Target, a DUF3558 domain-containing protein from Actinomycetes: MTRAARALAALTCTGLLAGLLGACGDDLNTDTSPVEVEVGEAFSWNSFAVEEGWELNPVERSAGADEVTTPEVKGTITNRSEEERAAIFEMVFSADGSPVATLSCSAAKMVEDQSQQLVCPGLSATMPEDYDAVVVQELRRDTTPS
Starting binder, a 74-residue minibinder built of three helices: QNEELQELAQVYLQQVIRFIRRRVRDEEEARRYIRAVRKDFRDLLRELQEEEDFQEAIRAIQEFTLRWIYRVRQ

Modelled complex:
């Protein structure tokens, strides 16, 4: 039942990654607060909706003389806002509270209700192992000159 | 759409620079890598401005990033 303003804290993050129970997939998340997600389950963030079935896969890439395997997320994303927008955000895989892979997600500009391919390469990352949390959040930028 | 691609490219640039500073212990050598990275990055930005295909622009950013990550690892 939905009576629990106070239980909100206990309910929402109670070991959730409740990916198995389906995140709050029916409610459109319209803000940019970090959201926990489960690989393959539908989620929303910043009025974008990513449909069920997105995947985390290894991708082998040539890098100079060596071959390297990097993680990549692919899926289908839809713009649910009225504004024509591209999607840009990051997906962070963590183990025991420490990031083990950070992937930068993007999709081409979409009008309202248009879908595009979502691609999130993790070019400086290795395939995450034993991760226990996945968070979608604003793309971090370091704009400080050095 | 060009603004979003430049924003993404900047994120990857900073990731490369951070990787260099973590991996290359000699500060002078790290500075040489970073100068070369920034020079190559200007070429990337020019390429992004000419590229009409979003996926190809993403590929260019990916190739730039991998090129420097693995050059530094060598």
């Amino acid at each position: 039942m939905t009576r629990a303003a106070r239980a909100l804290a206990a309910l929402t993050c109670t070991g959730l990654l409740a990916g198995l129970l389906g995140a709050c997939g029916d409610d459109l998340n319209t803000d940019t607060s970090p959201v926990e997600v489960e690989v393959g389950e539908a989620f929303s963030w910043n009025s974008f909706a990513v449909e069920e079935g997105w995947e985390l896969n290894p991708v082998e890439r040539s890098a100079g003389a060596d071959e390297v395997t990097t993680p990549e997320v692919k899926g289908t994303i839809t713009n649910r806002s009225e504004e024509e927008r591209a999607a840009i955000f990051e997906m962070v895989f963590s183990a025991d509270g420490s990031p083990v892979a950070t992937l930068s997600c993007s999709a081409a500009k979409m009008v309202e209700d248009q879908s595009q391919q979502l691609v999130c390469p993790g070019l400086s990352a290795t395939m995450p192992e034993d991760y226990d949390a996945v968070v979608v959040q604003e793309l971090r930028r370091d704009t400080t000159p050095s | 759409q060009n603004e979003e691609l430049q924003e993404l490219a900047q994120v990857y640039l900073q990731q490369v620079i951070r990787f260099i500073r973590r991996r290359v212990r000699d500060e002078e050598e790290a500075r040489r890598y970073i100068r070369a990275v920034r020079k190559d990055f200007r070429d990337l930005l020019r390429e992004l401005q000419e590229e009409e295909d979003f996926q190809e622009a993403i590929r260019a950013i990916q190739e730039f990033t991998l090129r420097w990550i693995y050059r530094v690892r060598q």

The site considered here is mostly strand surface with loops at its edges. Its strands offer the target's nonpolar A63, V68, I88 and P121 beside the small polar S104 and S106. Its loops add L123 and L139, the positively charged K109 and R141, and the negatively charged D142. R61 and D66 bring one positive and one negative charge to the strands. A binder must therefore cover greasy patches and answer scattered charges. Structures and binding outcomes alike are computed by a model here, not measured. Each variant is compared with the parent, the best design so far. The starting binder, the first parent, has no confidently predicted placement on the target.

The first variant carries Q14E and Q15K on helix 1 and T65A on helix 3. With these mutations, the binder is predicted to attach to the target far more firmly. The parent offers no reliable contacts for comparison, but in the variant E14 forms a salt bridge with the target's R141, while K15 and A65 both pack against the target's L123. The new charge pair probably helps, though the three mutations cannot be separated. All three are carried forward into the new parent.

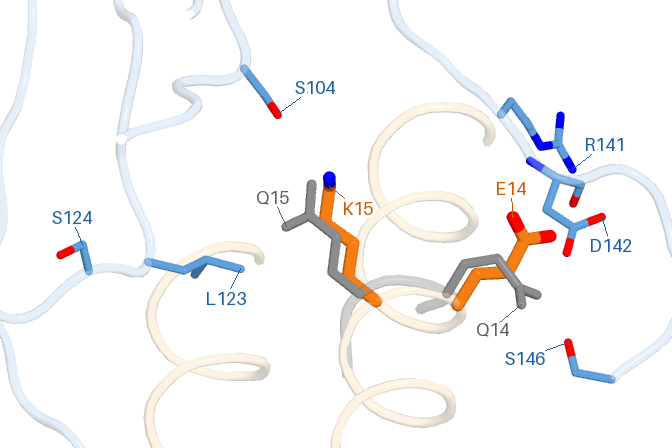
Q14E and Q15K on binder helix 1, with the old side chains in gray, the new ones in orange, and target residues including L123, R141 and D142 in blue. These views use one predicted model apiece and draw its polar contacts as dashes; a bond that most other predictions lack is treated as absent in the text.

Next come R59Y and L66F, both on helix 3. The variant against the parent: it is predicted to bind far more weakly. In the parent, R59 lies against the target's R61 despite their like charges, and L66 packs on the target's R61, A63, V68 and L123. The variant has no reliable placement, so neither new side chain has contacts to report. Phenylalanine is bulkier than leucine and may not fit where L66 does, but R59Y could share the blame. The parent stays.

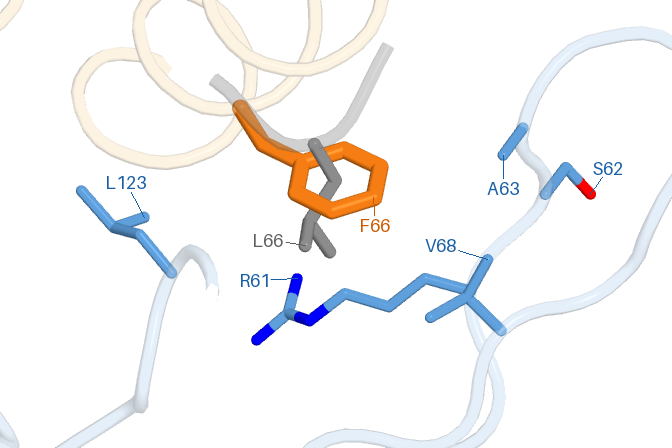
L66F on binder helix 3, near the target's R61, A63, V68 and L123.

A third variant combines L8T and R18K on helix 1 with R38W on helix 2. Binding with these mutations is predicted to worsen greatly. L8 packs on the target's S106, whereas T8 makes only slight contact with I88 and L139. K18 gains a salt bridge with the target's D142, which R18 hardly meets, and position 38 has no steady contact either way. The whole binder also shifts: F54 trades S106 for A86 and I88, E4 leaves A86, and Q55 loses its hydrogen bond to Q117. Threonine's smaller, more polar side chain may hold the site less well than leucine, and the new salt bridge does not make up the difference. The parent is unchanged.

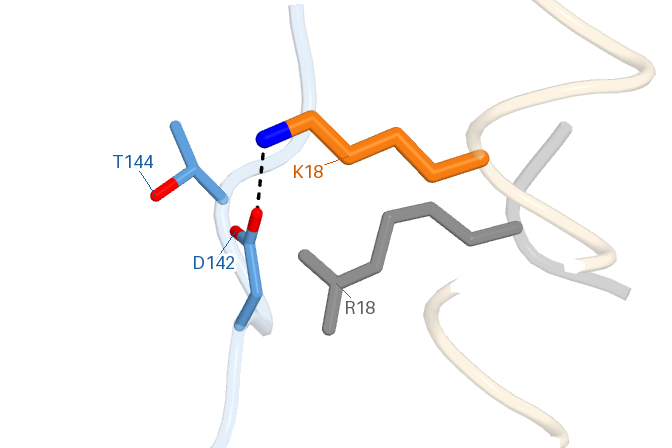
R18K on binder helix 1, near the target's D142 and T144.

Q62T, on helix 3, is tested alone. It is binding to the target that is assessed, and the variant is predicted to bind more strongly than the parent. Q62 hydrogen-bonds to the target's R61 and to the backbone of G122, and packs on R61 and P121; T62 keeps only the packing. E63 also loses its contacts with R61 and the backbone of S62. Lost contacts do not explain a gain, but the binder's R59 no longer sits close to the like-charged R61, which may be a relief. T62 joins the parent.

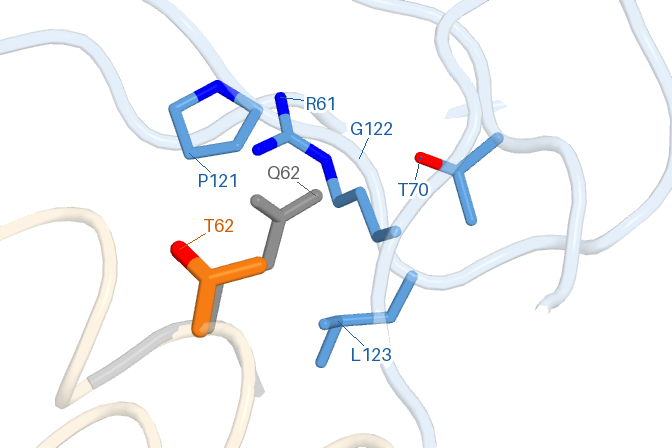
Q62T on binder helix 3, near the target's R61, P121 and G122.

E7V and Q10E on helix 1 are now joined by E47R on helix 2. Carrying them, the binder is predicted to attach more firmly. E7 makes little contact with the target's I88, while V7 packs on it. Q10 packs on the target's R141, and E10 forms a salt bridge with it. Position 47 has no steady contact before or after, and R67 moves its packing from A63 to G64. A nonpolar side chain facing isoleucine and a negative one facing arginine are both sensible matches, and either may contribute. All three mutations enter the parent.

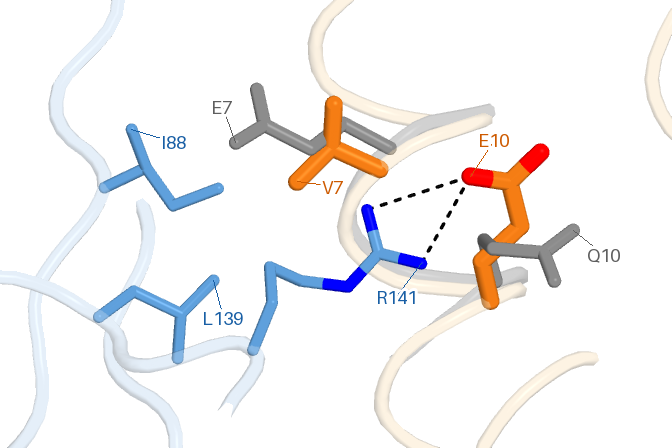
E7V and Q10E on binder helix 1, near the target's I88, L139 and R141.

The next pair is R18M on helix 1 and L66Y on helix 3. Set against the parent, this variant is predicted to bind far more weakly. Position 18 makes only slight contact with the target's D142 in either form. L66 packs on the target's R61, A63, V68, T70 and L123; Y66 keeps R61 and T70 and adds a hydrogen bond to the backbone of G122. The larger, more polar tyrosine gives up nonpolar contacts, a likely cost, though R18M also removes a positive charge near D142. The parent stands.

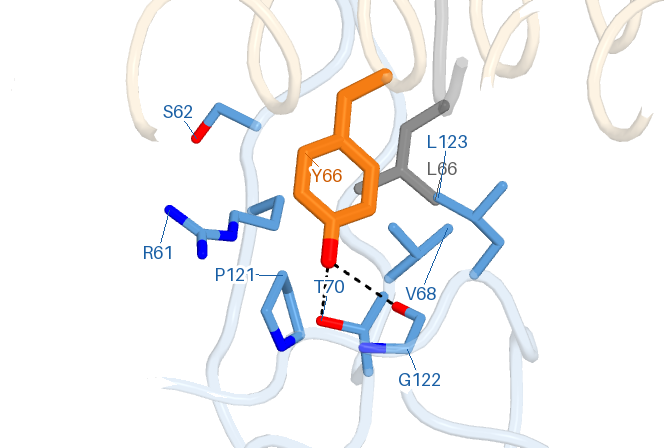
L66Y on binder helix 3, near the target's R61, V68, T70, G122 and L123.

Q1L, in the loop before helix 1, is combined with E10Y and V11S on the helix itself. Binding is predicted to worsen greatly. Q1 packs on the target's K109, but L1 finds no steady contact. E10 loses its salt bridge with the target's R141, and Y10 puts nothing in its place. V11 packs on L139 and R141, while S11 only grazes L139 and R140. Elsewhere Y70 gains A125 and K15 loses L123. Losing a charge pair and a nonpolar side chain together is a plausible cause, but their shares are unknown. None of the three is kept.

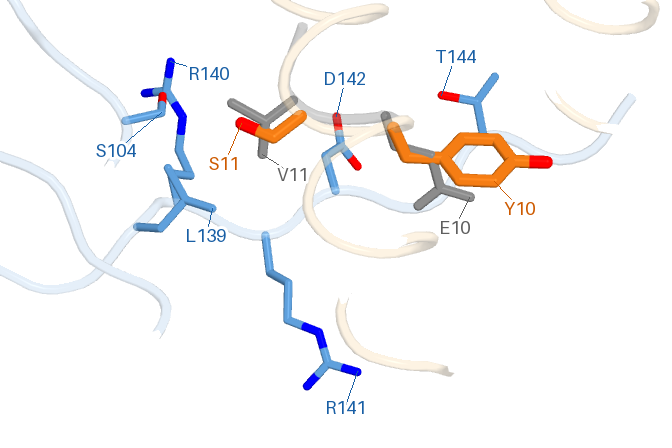
V11S and E10Y on binder helix 1, near the target's L139, R140 and R141.

E4M and E10Q, on helix 1, come with Y70L on helix 3. Binding to the target is assessed for all three together, and the variant is predicted to bind less strongly than the parent. M4 keeps the packing of E4 on the target's A86 and adds I88. Q10 hardly touches R141, where E10 has a salt bridge. L70 packs on A63 and V68 just as Y70 does, yet the neighboring L66 loses both. The missing charge pair at position 10 may outweigh the gain at position 4. The parent remains.

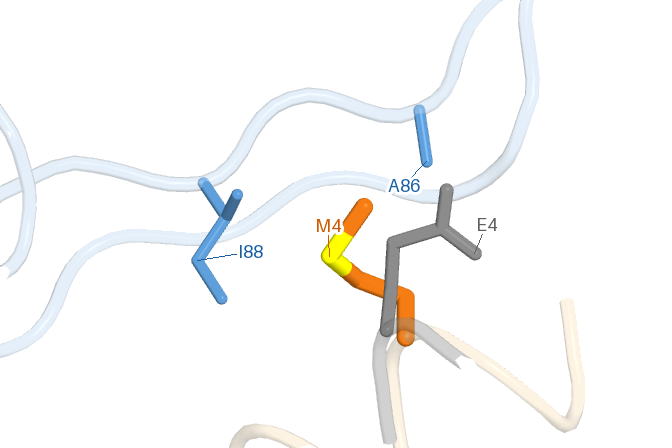
E4M on binder helix 1, near the target's A86 and I88.

The following variant has Q1E in the loop, K15Q on helix 1 and F54Y on helix 3. With them, the binder is predicted to attach less firmly. E1 forms a salt bridge with the target's K109, on which Q1 merely packs. Q15 still packs on L123, as K15 does. Y54 keeps the contacts of F54 with the target's S106, A107 and A108, and adds a hydrogen bond to S106. On paper nothing is lost, so the contacts do not explain this result. The parent is retained.

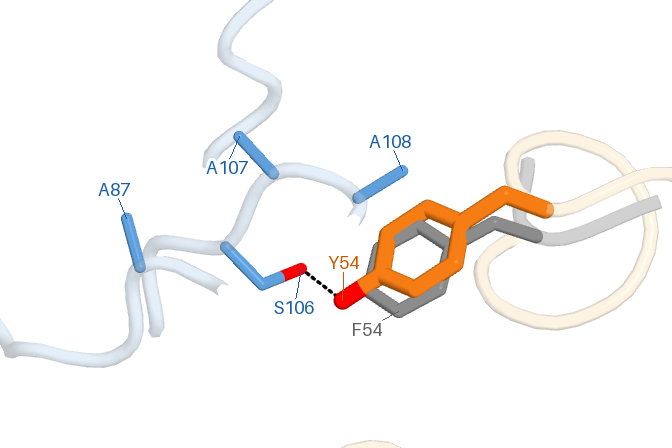
F54Y on binder helix 3, near the target's S106, A107 and A108.

E4A on helix 1 is tried with E63P and A65V on helix 3. Compared with the parent, the variant is predicted to bind far more weakly. E4 packs on the target's A86, which A4 scarcely reaches. E63 packs on S62, and P63 has no steady contact. V65 holds L123 as A65 does. Around them, T62 swaps P121 for L123, I69 gains S124, K15 loses L123 and I58 loses P121. Proline usually disturbs a helix, which could account for the changes along helix 3, but the variant does not isolate it. The parent continues.

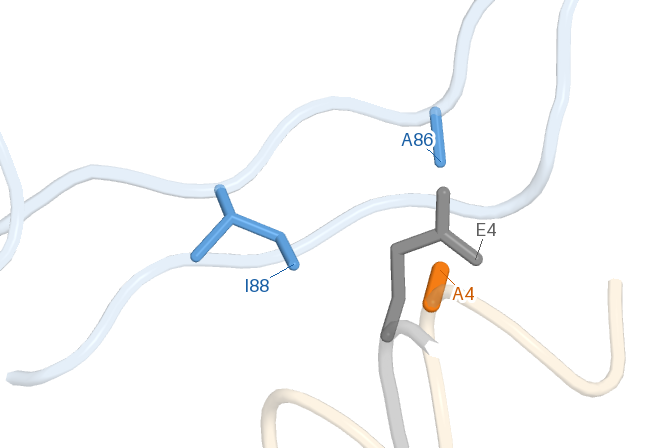
E4A on binder helix 1, near the target's A86 and I88.

L8M on helix 1 is paired with Y70A on helix 3. Binding with the two is predicted to improve. L8 packs on the target's I88 and S106; M8 keeps both and adds S104. Y70 packs on A63 and V68, whereas A70 makes only slight contact with A63. Methionine stays nonpolar and gains a contact, which may help, while the loss at position 70 is evidently affordable in this pairing. Both mutations pass into the parent.

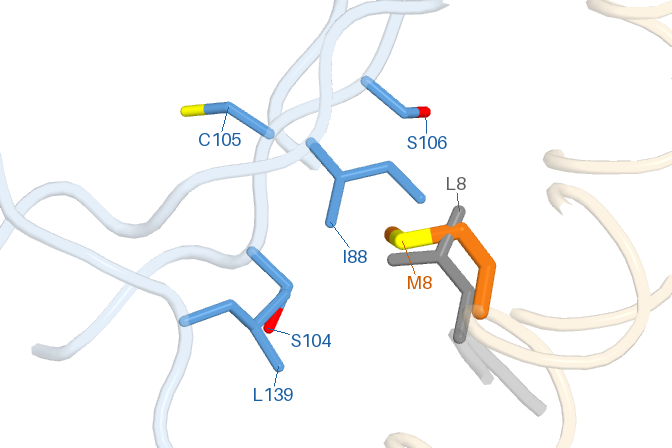
L8M on binder helix 1, near the target's I88, S104 and S106.

F54L and I58R both fall on helix 3. Binding to the target is assessed for the pair, and the variant is predicted to bind far less strongly than the parent. F54 packs on the target's S106, A107 and A108, but L54 only brushes A108. I58 packs on P121; R58 leaves it, packs on V119 and hydrogen-bonds to S106 and to its backbone. Q55 now bonds to Q117 itself rather than to its backbone and loses V119, and M8 loses I88. Leucine lacks the broad aromatic ring of phenylalanine, a likely part of the loss. The parent is kept.

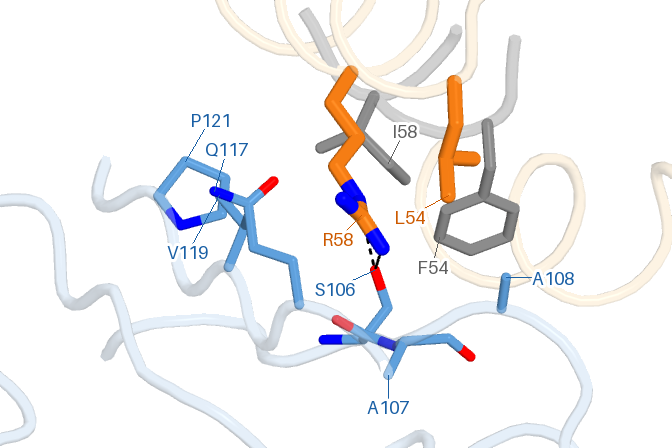
I58R and F54L on binder helix 3, near the target's S106, A108, V119 and P121.

A70K, on helix 3, stands alone. Carrying it, the binder is predicted to attach to the target with about equal firmness. A70 barely meets the target's A63, while K70 packs on D66 and forms a salt bridge with it. The opposite charges match, yet the contacts do not show why the new pair brings no predicted gain. A70 remains in the parent.

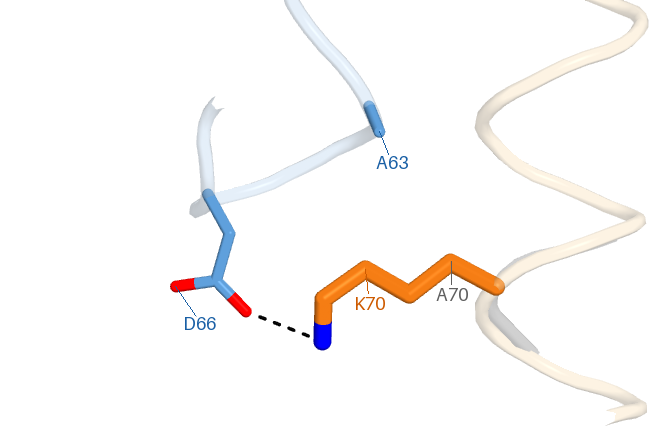
A70K on binder helix 3, near the target's A63 and D66.

E14D on helix 1 is combined with F54I and I69R on helix 3. Next to the parent, the variant is predicted to bind far more weakly. E14 has a salt bridge with the target's R141, packs on D142 and hydrogen-bonds to its backbone; D14 has only a faint contact with R141. I54 keeps A108 but loses S106 and A107. I69 packs on L123, which R69 hardly touches, and M8 loses S106. Aspartate carries the same charge as glutamate on a shorter side chain, so reach may matter here, alongside the two other losses. The parent is unaltered.

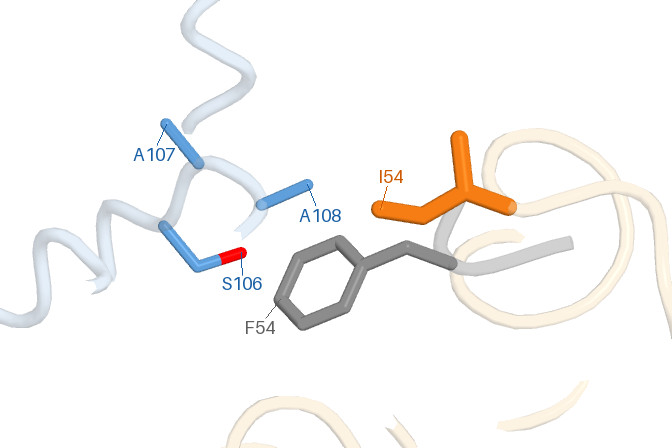
F54I on binder helix 3, near the target's S106, A107 and A108.

T62W and R67I are both on helix 3. Binding with them is predicted to worsen. W62 keeps the packing of T62 on the target's R61 and P121, and adds L123 and a hydrogen bond to the backbone of G122. R67 packs on G64, and I67 has no steady contact. Elsewhere Q55 gains a hydrogen bond to the backbone of S106, but R59 comes close to the like-charged R61, M8 loses S106, V11 loses R141, and Y12 loses its hydrogen bond to the backbone of P121. Tryptophan's bulk may win local contacts at the expense of others. The parent holds its place.

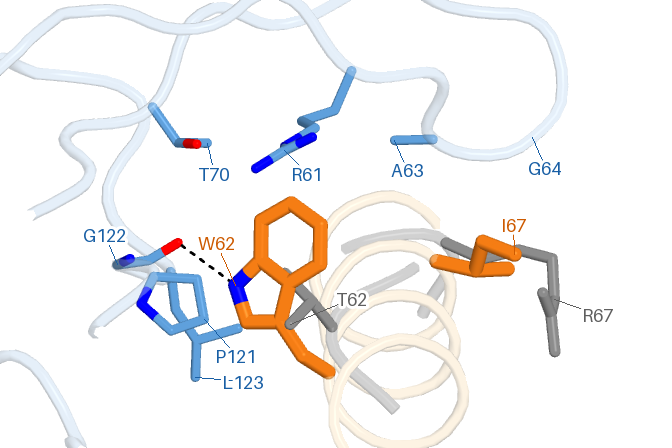
T62W and R67I on binder helix 3, near the target's R61, G64, P121, G122 and L123.

A70V changes helix 3 at a single position. It is binding to the target that is assessed, and the variant is predicted to bind about as strongly as the parent. V70 packs on the target's A63, which A70 barely meets. The extra nonpolar contact is small, which may be why it changes so little. The parent keeps A70.

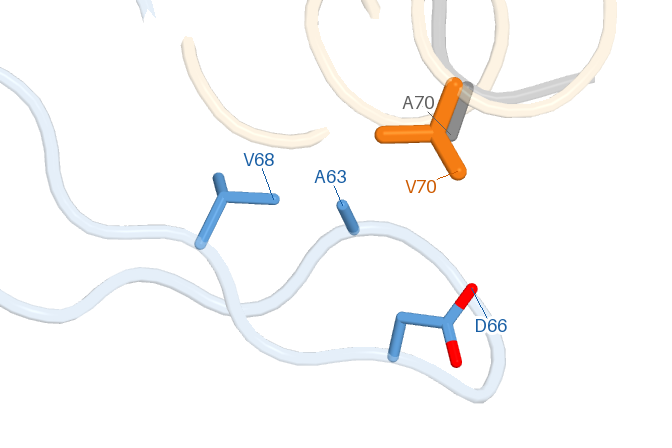
A70V on binder helix 3, near the target's A63, D66 and V68.

The last variant joins R21V on helix 1 to L66Y on helix 3. With both, the binder is predicted to attach far less firmly. R21 hydrogen-bonds to the target's S146, and V21 has no steady contact. Y66 keeps R61, T70 and L123 and gains hydrogen bonds to the backbone of G122, L123 and S124, but loses A63 and V68. On helix 1, E14 loses its contacts with D142, and R18 its salt bridge there. Nonpolar valine cannot replace the hydrogen bond of R21, and tyrosine's polar gains do not rescue the variant. Neither mutation is adopted.

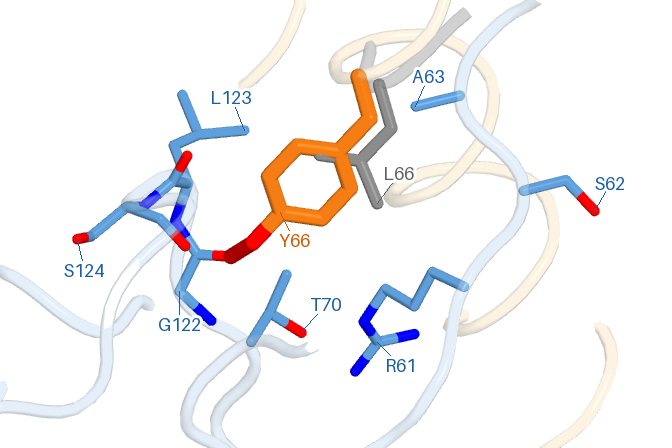
L66Y on binder helix 3, near the target's R61, A63, T70, G122 and L123.

The best design is therefore the parent that took up L8M and Y70A. It is predicted to bind far more strongly than the starting binder, with a confidently modelled interface.
Final binder: QNEELQVMAEVYLEKVIRFIRRRVRDEEEARRYIRAVRKDFRDLLRRLQEEEDFQEAIRAITEFALRWIARVRQ

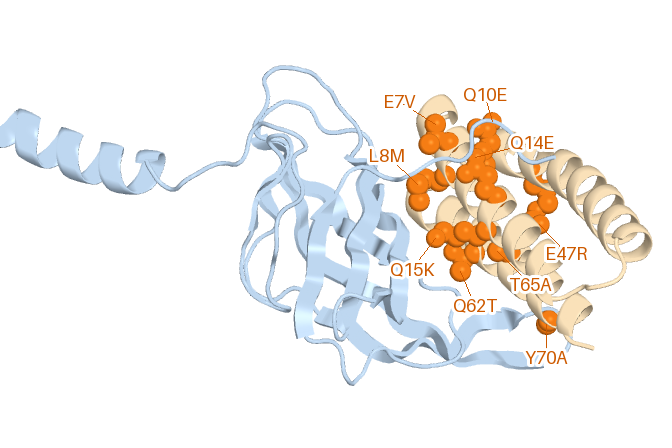
The whole final complex, with the target in pale blue, the binder in pale orange, and the side chains that differ from the start as orange spheres.

What this target wants, as far as the predictions show, is a binder that presses nonpolar side chains on its strands and meets its loop charges from helix 1. On helix 3, the predictions favor leucine at 66, over A63, V68 and L123: every variant with phenylalanine or tyrosine there fares far worse, though always with a second mutation. They also favor phenylalanine at 54, against S106, A107 and A108, since tyrosine, leucine and isoleucine all appear in weaker variants. Nonpolar I58 and I69 suit P121 and L123, and arginine at either is best avoided.

On helix 1, valine at 7 and methionine at 8 suit the surface around I88, and threonine at 8 looks poor. Glutamates at 10 and 14 answer R141; losing the charge at 10, or shortening the side chain at 14, accompanies weaker predicted binding. R18 and R21 are worth keeping for D142 and S146.

Position 62 favors small threonine over glutamine, the one gain tested alone, and tryptophan there looks unpromising. Position 70 is forgiving: alanine, lysine and valine are predicted to be nearly equivalent. Proline within helix 3 is a risk to avoid. Most of these lessons come from mutations made together, so they are leanings rather than rules, and a new contact, even a salt bridge, does not guarantee stronger predicted binding.